Client: The target is a DUF982 domain-containing protein from an unclassified Rhizobium: MDKNYWPDPVALKLPELGIRTVENTYDAAAYLMEEWPVDHGEAYDRALRMCLLSIRGKKQPATARRAFIDAANEAHIHIKLAA

The starting antibody Fv, numbered sequentially along each chain, is: VH: EVQLVESGGGLIQPGGSLRLSCAASGFPLSDYYMSWVRQAPGKGLEWVSVIKDKENTHYADSVKGRFTISRDNSKNTLYLQMSSLRAEDTAVYYCAREGRLSMDYWGQGTMVTVSS VL: DIQMTQSPFTLSASVGDRVTITCRASQSIDYLLNWYQQKPGKAPKLLIYATDFLHSGVPSRFSGSESGTDFTLTISSLQPEDFATYYCQQSSSYPSTFGQGTKVEIK

The predicted pose of the binder on its target:
């Protein structure tokens, strides 16, 4: 299993791309960097940091996933969590 | 198009005060963290200050207590109020926009010379 | 405060050379390491952020990597427009800090 994999994906509605399902930390980082409606904020900064650490094996993927969800909430992005 | 234009630099005596301005266009200044970075003639880059959301600010130790970063979002303008200026404050002062914890756009800089 | 130590301070190279510049952080910076290019009389330009992500419009000959607290900027085939001074910057904690710069000169 990919060490960046999220067994419980996060579905979100992005302003430019529409609905996307995020299944791993690398894709989450790419969304934060390239497709996020803001590039700043406490939760955003934490999510970027947690994703970078998780990609390098220094944090669990679940930690990055939680931080990503918090960044989505901060940016008022509608999210749908997998069951 | 993102643009940042600094102004207000000049020659000042030690102990003097000066206010730098940075006019932003192409983006709302309130949506970003904004920084000042300086470069003494022939020297490297030195971070000076940042203003974050909700007026959270940080300063380099070398300027703490003497410099104040602020902004006027209605004018889309960033400021650096400098006081108690010293010869070692002589530098080109850049304003920069922060996105993704990096400085993705920079102004052209304004020169501040502190000389007796 | 986190110190960023760049090496070399000056590097002489020819067009077509592979160039590497190293930046060492005095403590962990969570891969929040940026690279800037500055030409004489001009403002710095962002090249790479978060260790190895290319800023928009930056040529693919630029790349970043890390090993522990050592971060590397690589130019795979130096072009005439790449003669400049390069700075690393950590954005992990305030005060943010820059390396002292590496001037890449024509041999």
């Amino acid at each position: 299993m990919d060490k960046n994999y999220w067994p419980d994906p996060v579905a979100l509605k992005l302003p430019e791309l529409g609905i996307r399902t995020v299944e791993n930390t690398y894709d989450a980082a790419a969304y934060l960097m390239e497709e996020w409606p803001v590039d700043h904020g406490e939760a955003y900064d934490r999510a970027l940091r947690m994703c970078l650490l998780s990609i390098r094996g220094k944090k669990q993927p679940a930690t990055a996933r939680r931080a990503f969800i918090d960044a989505a909430n901060e940016a008022h992005i509608h999210i749908k969590l997998a069951a | 198009e993102v643009q940042l234009v600094e102004s207000g630099g000049g020659l000042i005596q030690p102990g003097g005060s000066l206010r730098l301005s940075c006019a932003a266009s192409g983006f709302p200044l309130s949506d970003y963290y904004m920084s000042w970075v300086r470069q003494a003639p022939g020297k490297g880059l030195e971070w000076v200050s940042v203003i974050k959301d909700k007026e959270n600010t940080h300063y380099a130790d070398s300027v703490k207590g003497r410099f104040t970063i602020s902004r006027d979002n209605s004018k889309n303008t960033l400021y650096l109020q400098m006081s108690s200026l010293r010869a070692e404050d002589t530098a080109v002062y850049y304003c920069a926009r922060e996105g993704r914890l990096s400085m993705d756009y920079w102004g052209q800089g304004t020169m501040v010379t502190v000389s007796s | 405060d986190i110190q960023m130590t760049q090496s070399p301070f000056t590097l002489s190279a020819s067009v077509g050379d592979r160039v590497t510049i190293t930046c060492r952080a005095s403590q962990s910076i969570d891969y929040l390491l940026n690279w800037y290019q500055q030409k004489p009389g001009k403002a710095p330009k962002l090249l790479i952020y978060a260790t190895d992500f290319l800023h928009s419009g930056v040529p693919s000959r630029f790349s970043g990597s890390e090993s522990g607290t050592d971060f590397t900027l690589t130019i795979s085939s130096l072009q005439p427009e790449d003669f400049a001074t390069y700075y690393c910057q950590q954005s992990s904690s305030y005060p943010s800090t820059f390396g002292q710069g590496t001037k890449v000169e024509i041999k």

Consultant: Every structure and every effect on binding here is a model's prediction, with no assay behind it.

Client: What happens with VL Y31E + VL A50S?

Consultant: That mutant comes out far behind the starting design in the prediction. In the parent, VL Y31 in CDR-L1 rests against target L53 and R56 and hydrogen-bonds to target K58, while VL A50 in CDR-L2 touches target L52. Glutamate removes the aromatic ring, and serine puts a hydroxyl beside a leucine. Either could hurt, but the mutant has no reliable modelled placement, and the two effects cannot be separated.

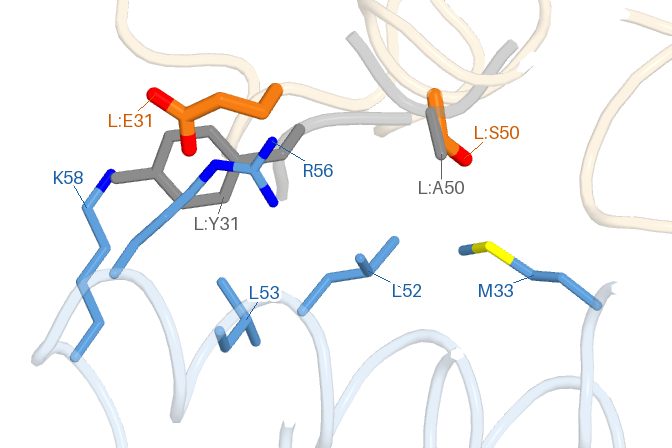
VL Y31E + VL A50S near target M33, L52, L53, R56 and K58, with old side chains gray, new ones orange and target residues blue. Only one of the repeated predictions is pictured each time, with dashes for its possible hydrogen bonds; the discussion ignores those that don't recur across predictions.

Client: And VH R100V + VL F53Y?

Consultant: The prediction puts it far behind the parent. VH R100 in CDR-H3 lies against target M33 and Y44 and hydrogen-bonds to the backbones of target M33 and D39. VL F53 in CDR-L2 also touches that methionine. Valine lacks arginine's reach and polar tip, and tyrosine adds a hydroxyl at a hydrophobic contact. No dependable complex emerges, so neither mutation can be singled out.

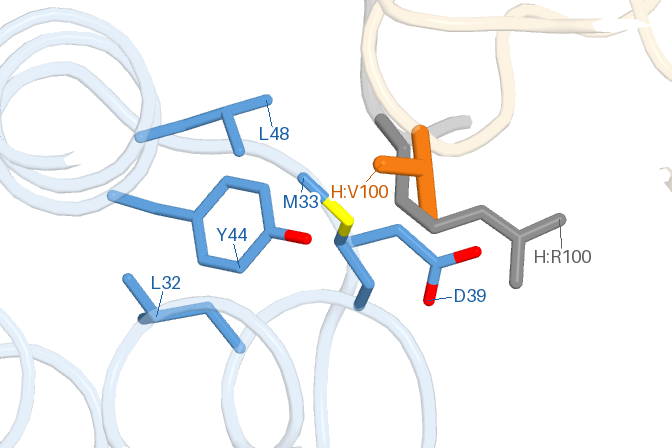
VH R100V, overlaid on the parent's pose, with target L32, M33, D39, Y44 and L48.

Client: What about VL Y31H alone?

Consultant: It falls far behind in the prediction, with no trustworthy arrangement on the target. Histidine keeps a ring, but a smaller, more polar one. It plausibly cannot cover target L53 and R56 while reaching target K58 as tyrosine does.

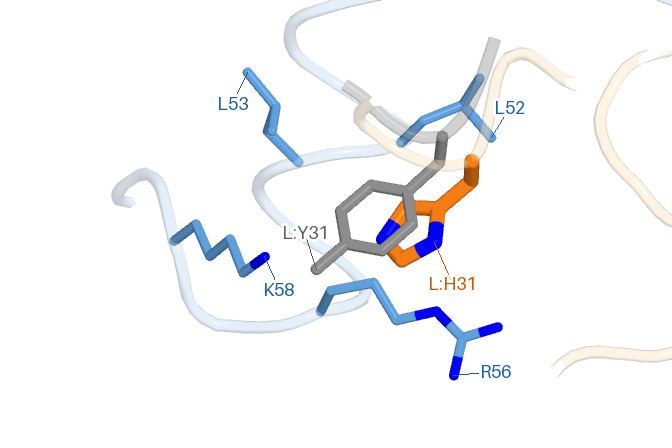
VL Y31H beside target L52, L53, R56 and K58.

Client: How does VL A50F fare?

Consultant: It comes out behind in the prediction. Phenylalanine keeps alanine's contact with target L52 and adds target L53, and VH D31 and VH Y32 gain contacts with the target's D39 and H40 loop. However, VL D30 loses its packing and salt bridge with target R49, and VL Y49 leaves target M33. The ring seems to fit only at a cost to its neighbours.

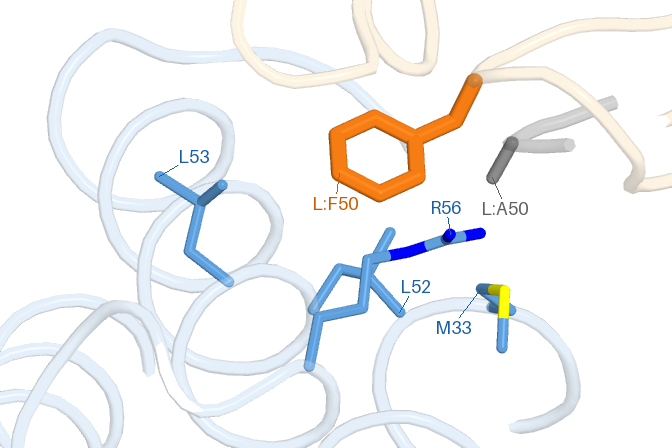
VL A50F with target M33, L52, L53 and R56.

Client: What does VL L32W do?

Consultant: This mutant lands far behind the parent in the prediction. VL L32, in CDR-L1, sits against R49 and L52 on a target helix. Tryptophan's double ring may be too bulky there, though the model offers no reliable structure to confirm a clash.

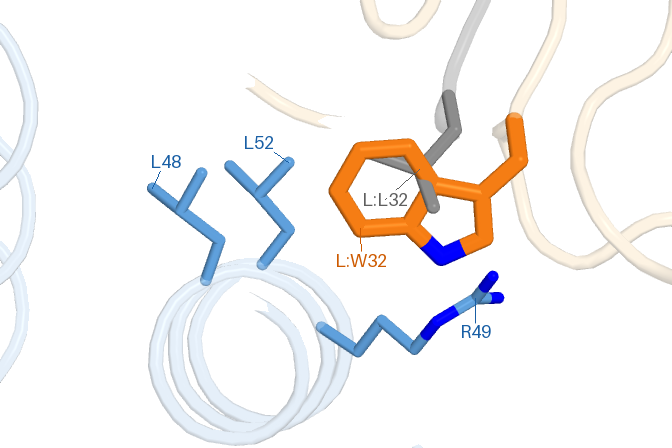
VL L32W next to target L48, R49 and L52.

Client: What about VH D31E + VL D30R?

Consultant: It comes out far behind in the prediction, and the model cannot settle where it sits. In the parent, VH D31 in CDR-H1 makes a backbone hydrogen bond with target H40, and VL D30 in CDR-L1 touches target L53 and forms a salt bridge with target R49. Glutamate lengthens the VH side chain while keeping its charge. Arginine reverses the charge on VL and could turn attraction into repulsion, but the effects of the two mutations cannot be told apart.

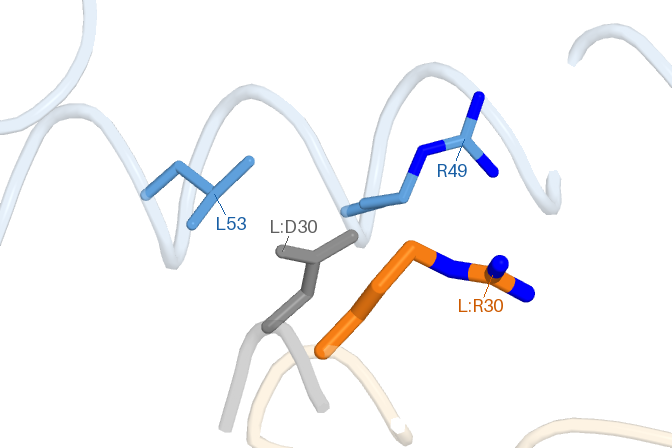
VL D30R beside target R49 and L53.

Client: And the framework mutation VL Y49W?

Consultant: In the prediction, it ends up behind. Tyrosine touches target M33, and tryptophan reaches target L48 as well. VH D31 and VH Y32 gain contacts with target H40 and D39, respectively. But VL A50 loses target L52, and VH D53 comes close to the similarly charged target E42. Those shifts may outweigh the added packing.

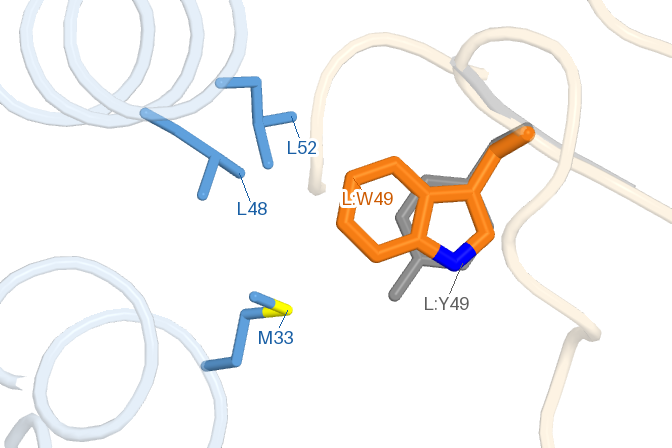
VL Y49W, with the parent overlaid on the mutant's pose, near target M33, L48 and L52.

Client: How about VL L32Q?

Consultant: It is predicted to come out far behind, and its position on the target is uncertain. Glutamine is near leucine in size but ends in a polar amide. That probably suits target L52 and the hydrocarbon stem of target R49 poorly, since burying an amide is costly without hydrogen-bond partners.

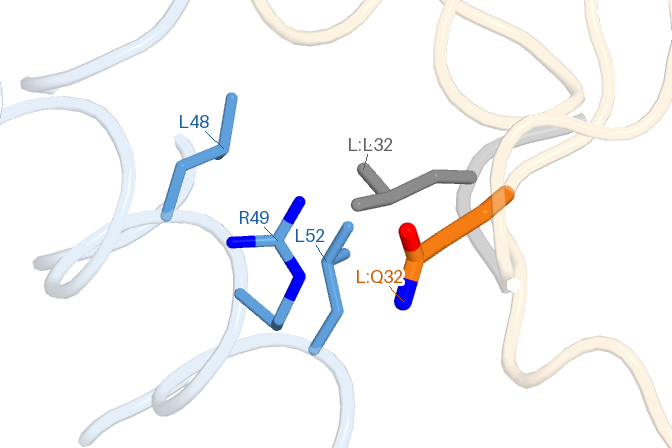
VL L32Q next to target L48, R49 and L52.

Client: What comes of VL Y31V?

Consultant: The prediction places it behind the parent. Valine still touches target R56, but gives up tyrosine's packing on target L53 and its hydrogen bond to target K58. VL A50 also loses target L52. Together with the histidine result, this suggests that the position benefits from tyrosine's length and broad face.

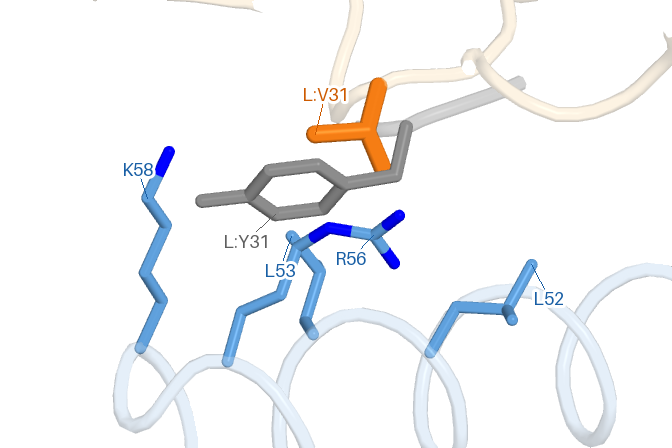
VL Y31V with target L52, L53, R56 and K58.

Client: And VL T51V, in CDR-L2?

Consultant: It comes out behind in the prediction. The mutation exchanges a hydroxyl for a methyl, and both residues only graze target R56. The contacts do not explain the loss.

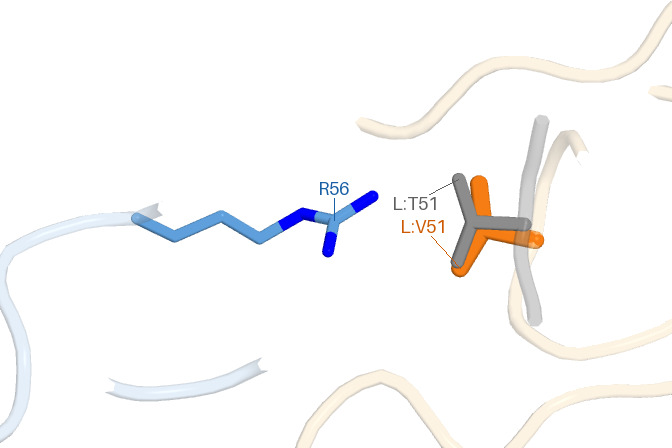
VL T51V near target R56.

Client: What happens with VH L101I + VL D30E?

Consultant: The pair drops far behind in the prediction. In the parent, VH L101 in CDR-H3 nestles against target D45 and L48, while VL D30 touches target L53 and pairs with target R49. Isoleucine moves a branch nearer the backbone, and glutamate carries the same charge one carbon farther out. Geometry may therefore matter at one or both sites, but there is no reliable complex to show how.

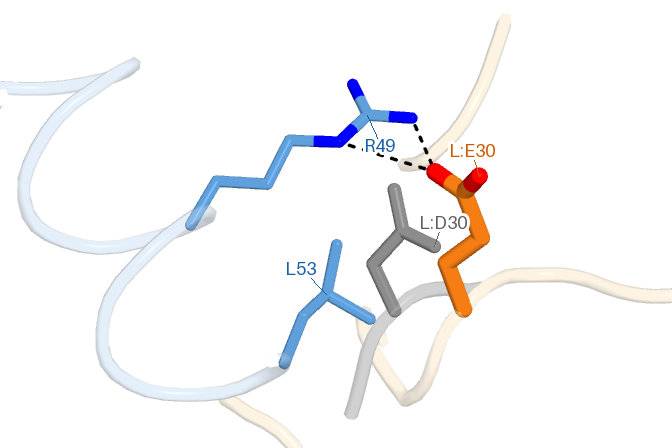
VL D30E beside target R49 and L53.

Client: How does VL A50V do?

Consultant: It trails far behind in the prediction, without a convincing placement. Alanine's methyl meets target L52, and valine's branch next to the backbone may crowd that spot. Size alone seems an unlikely reason, since the larger phenylalanine costs less.

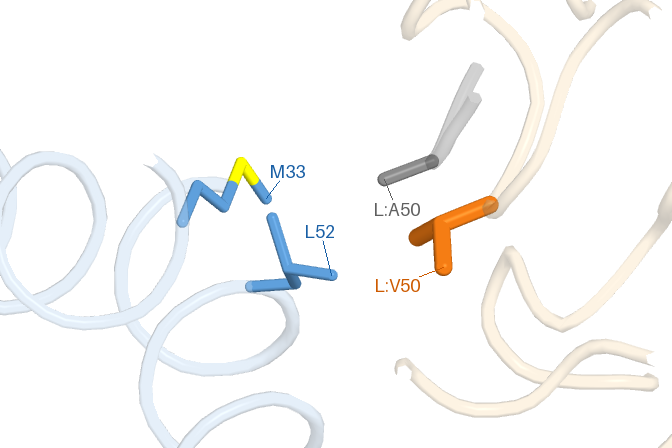
VL A50V with target M33 and L52.

Client: What about VH R100K?

Consultant: It comes out ahead in the prediction and becomes the parent. Lysine preserves arginine's hydrogen bonds to the backbones of target M33 and D39 and its packing against target M33 and Y44. It also packs against target D39. A slimmer, flexible side chain that stays positive may settle more easily beside that acidic loop residue.

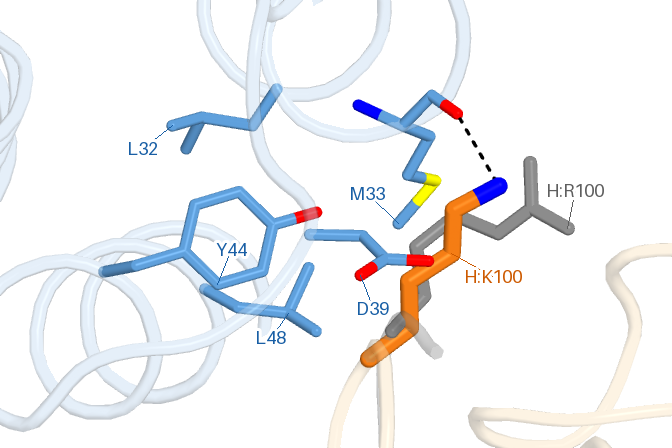
VH R100K among target L32, M33, D39, Y44 and L48.

Client: On that parent, what does VH Y33F + VL L32F do?

Consultant: The prediction puts it ahead, and both mutations carry forward. In CDR-H1, VH Y33 only brushes target G41, E42 and D45, whereas phenylalanine packs against them. VL F32 keeps leucine's contacts with target R49 and L52 and adds target L53. It may offer more hydrophobic surface without tryptophan's bulk, although neither mutation can be credited alone.

Elsewhere, VH D31, VH Y32 and VH D53 gain contacts along the target loop from D39 to G41. In exchange, VH K100 loses its backbone hydrogen bond with target D39, VH L101 leaves target D45, and VL D30 loses its salt bridge with target R49, so that bridge appears dispensable here.

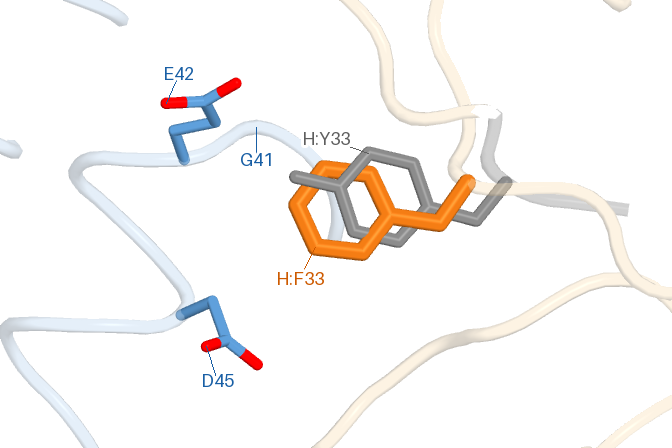
VH Y33F beside target G41, E42 and D45.

Client: And VL F53R?

Consultant: This mutant moves ahead in the prediction and is kept. The parent's phenylalanine touches target M33 and L52. Arginine gives up the leucine, stays against the methionine and forms a salt bridge with target E34. Its stem likely preserves enough packing while its tip uses a charge that phenylalanine cannot.

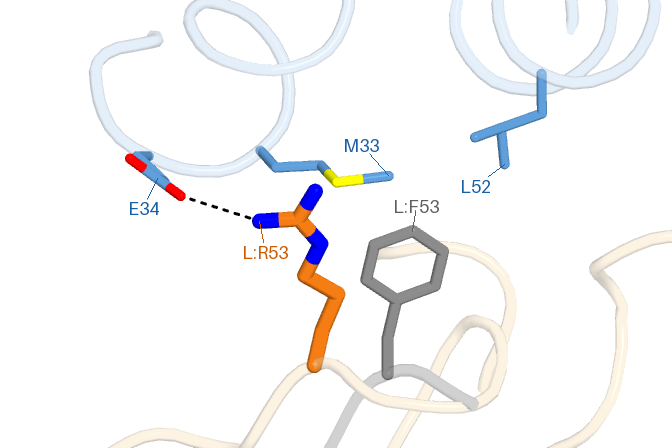
VL F53R with target M33, E34 and L52.

Client: Which design is best overall?

Consultant: It carries VH Y33F + VH R100K + VL L32F + VL F53R and comes out far ahead of the start in the prediction, with a confidently modelled interface. Its sequence is: VH: EVQLVESGGGLIQPGGSLRLSCAASGFPLSDYFMSWVRQAPGKGLEWVSVIKDKENTHYADSVKGRFTISRDNSKNTLYLQMSSLRAEDTAVYYCAREGKLSMDYWGQGTMVTVSS VL: DIQMTQSPFTLSASVGDRVTITCRASQSIDYFLNWYQQKPGKAPKLLIYATDRLHSGVPSRFSGSESGTDFTLTISSLQPEDFATYYCQQSSSYPSTFGQGTKVEIK

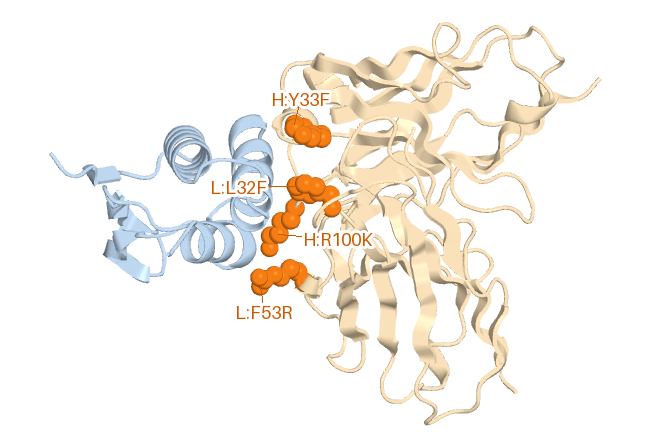
The whole final complex, with the target pale blue, the binder pale orange and side chains that differ from the start as orange spheres.

Client: What does this target want from a binder?

Consultant: Along the target helix bearing L48, R49, L52 and L53, the predictions favor closely fitted hydrophobic side chains: tyrosine at VL 31, phenylalanine at VL 32 and leucine at VH 101. Around target D39 to D45, they favor lysine at VH 100 and phenylalanine at VH 33, with the two phenylalanines supported only as a pair. Opposite charges complete the modelled interface: VL R53 with target E34, VL E66 with target R56, VL D30 with target K58 and VH R97 with target D39.

The predictions disfavor shorter residues at VL 31, glutamine or tryptophan at VL 32, tryptophan at VL 49, valine or phenylalanine in place of VL A50, and valine at VL 51. Extra bulk or an apparently conservative swap is no assurance of a predicted gain.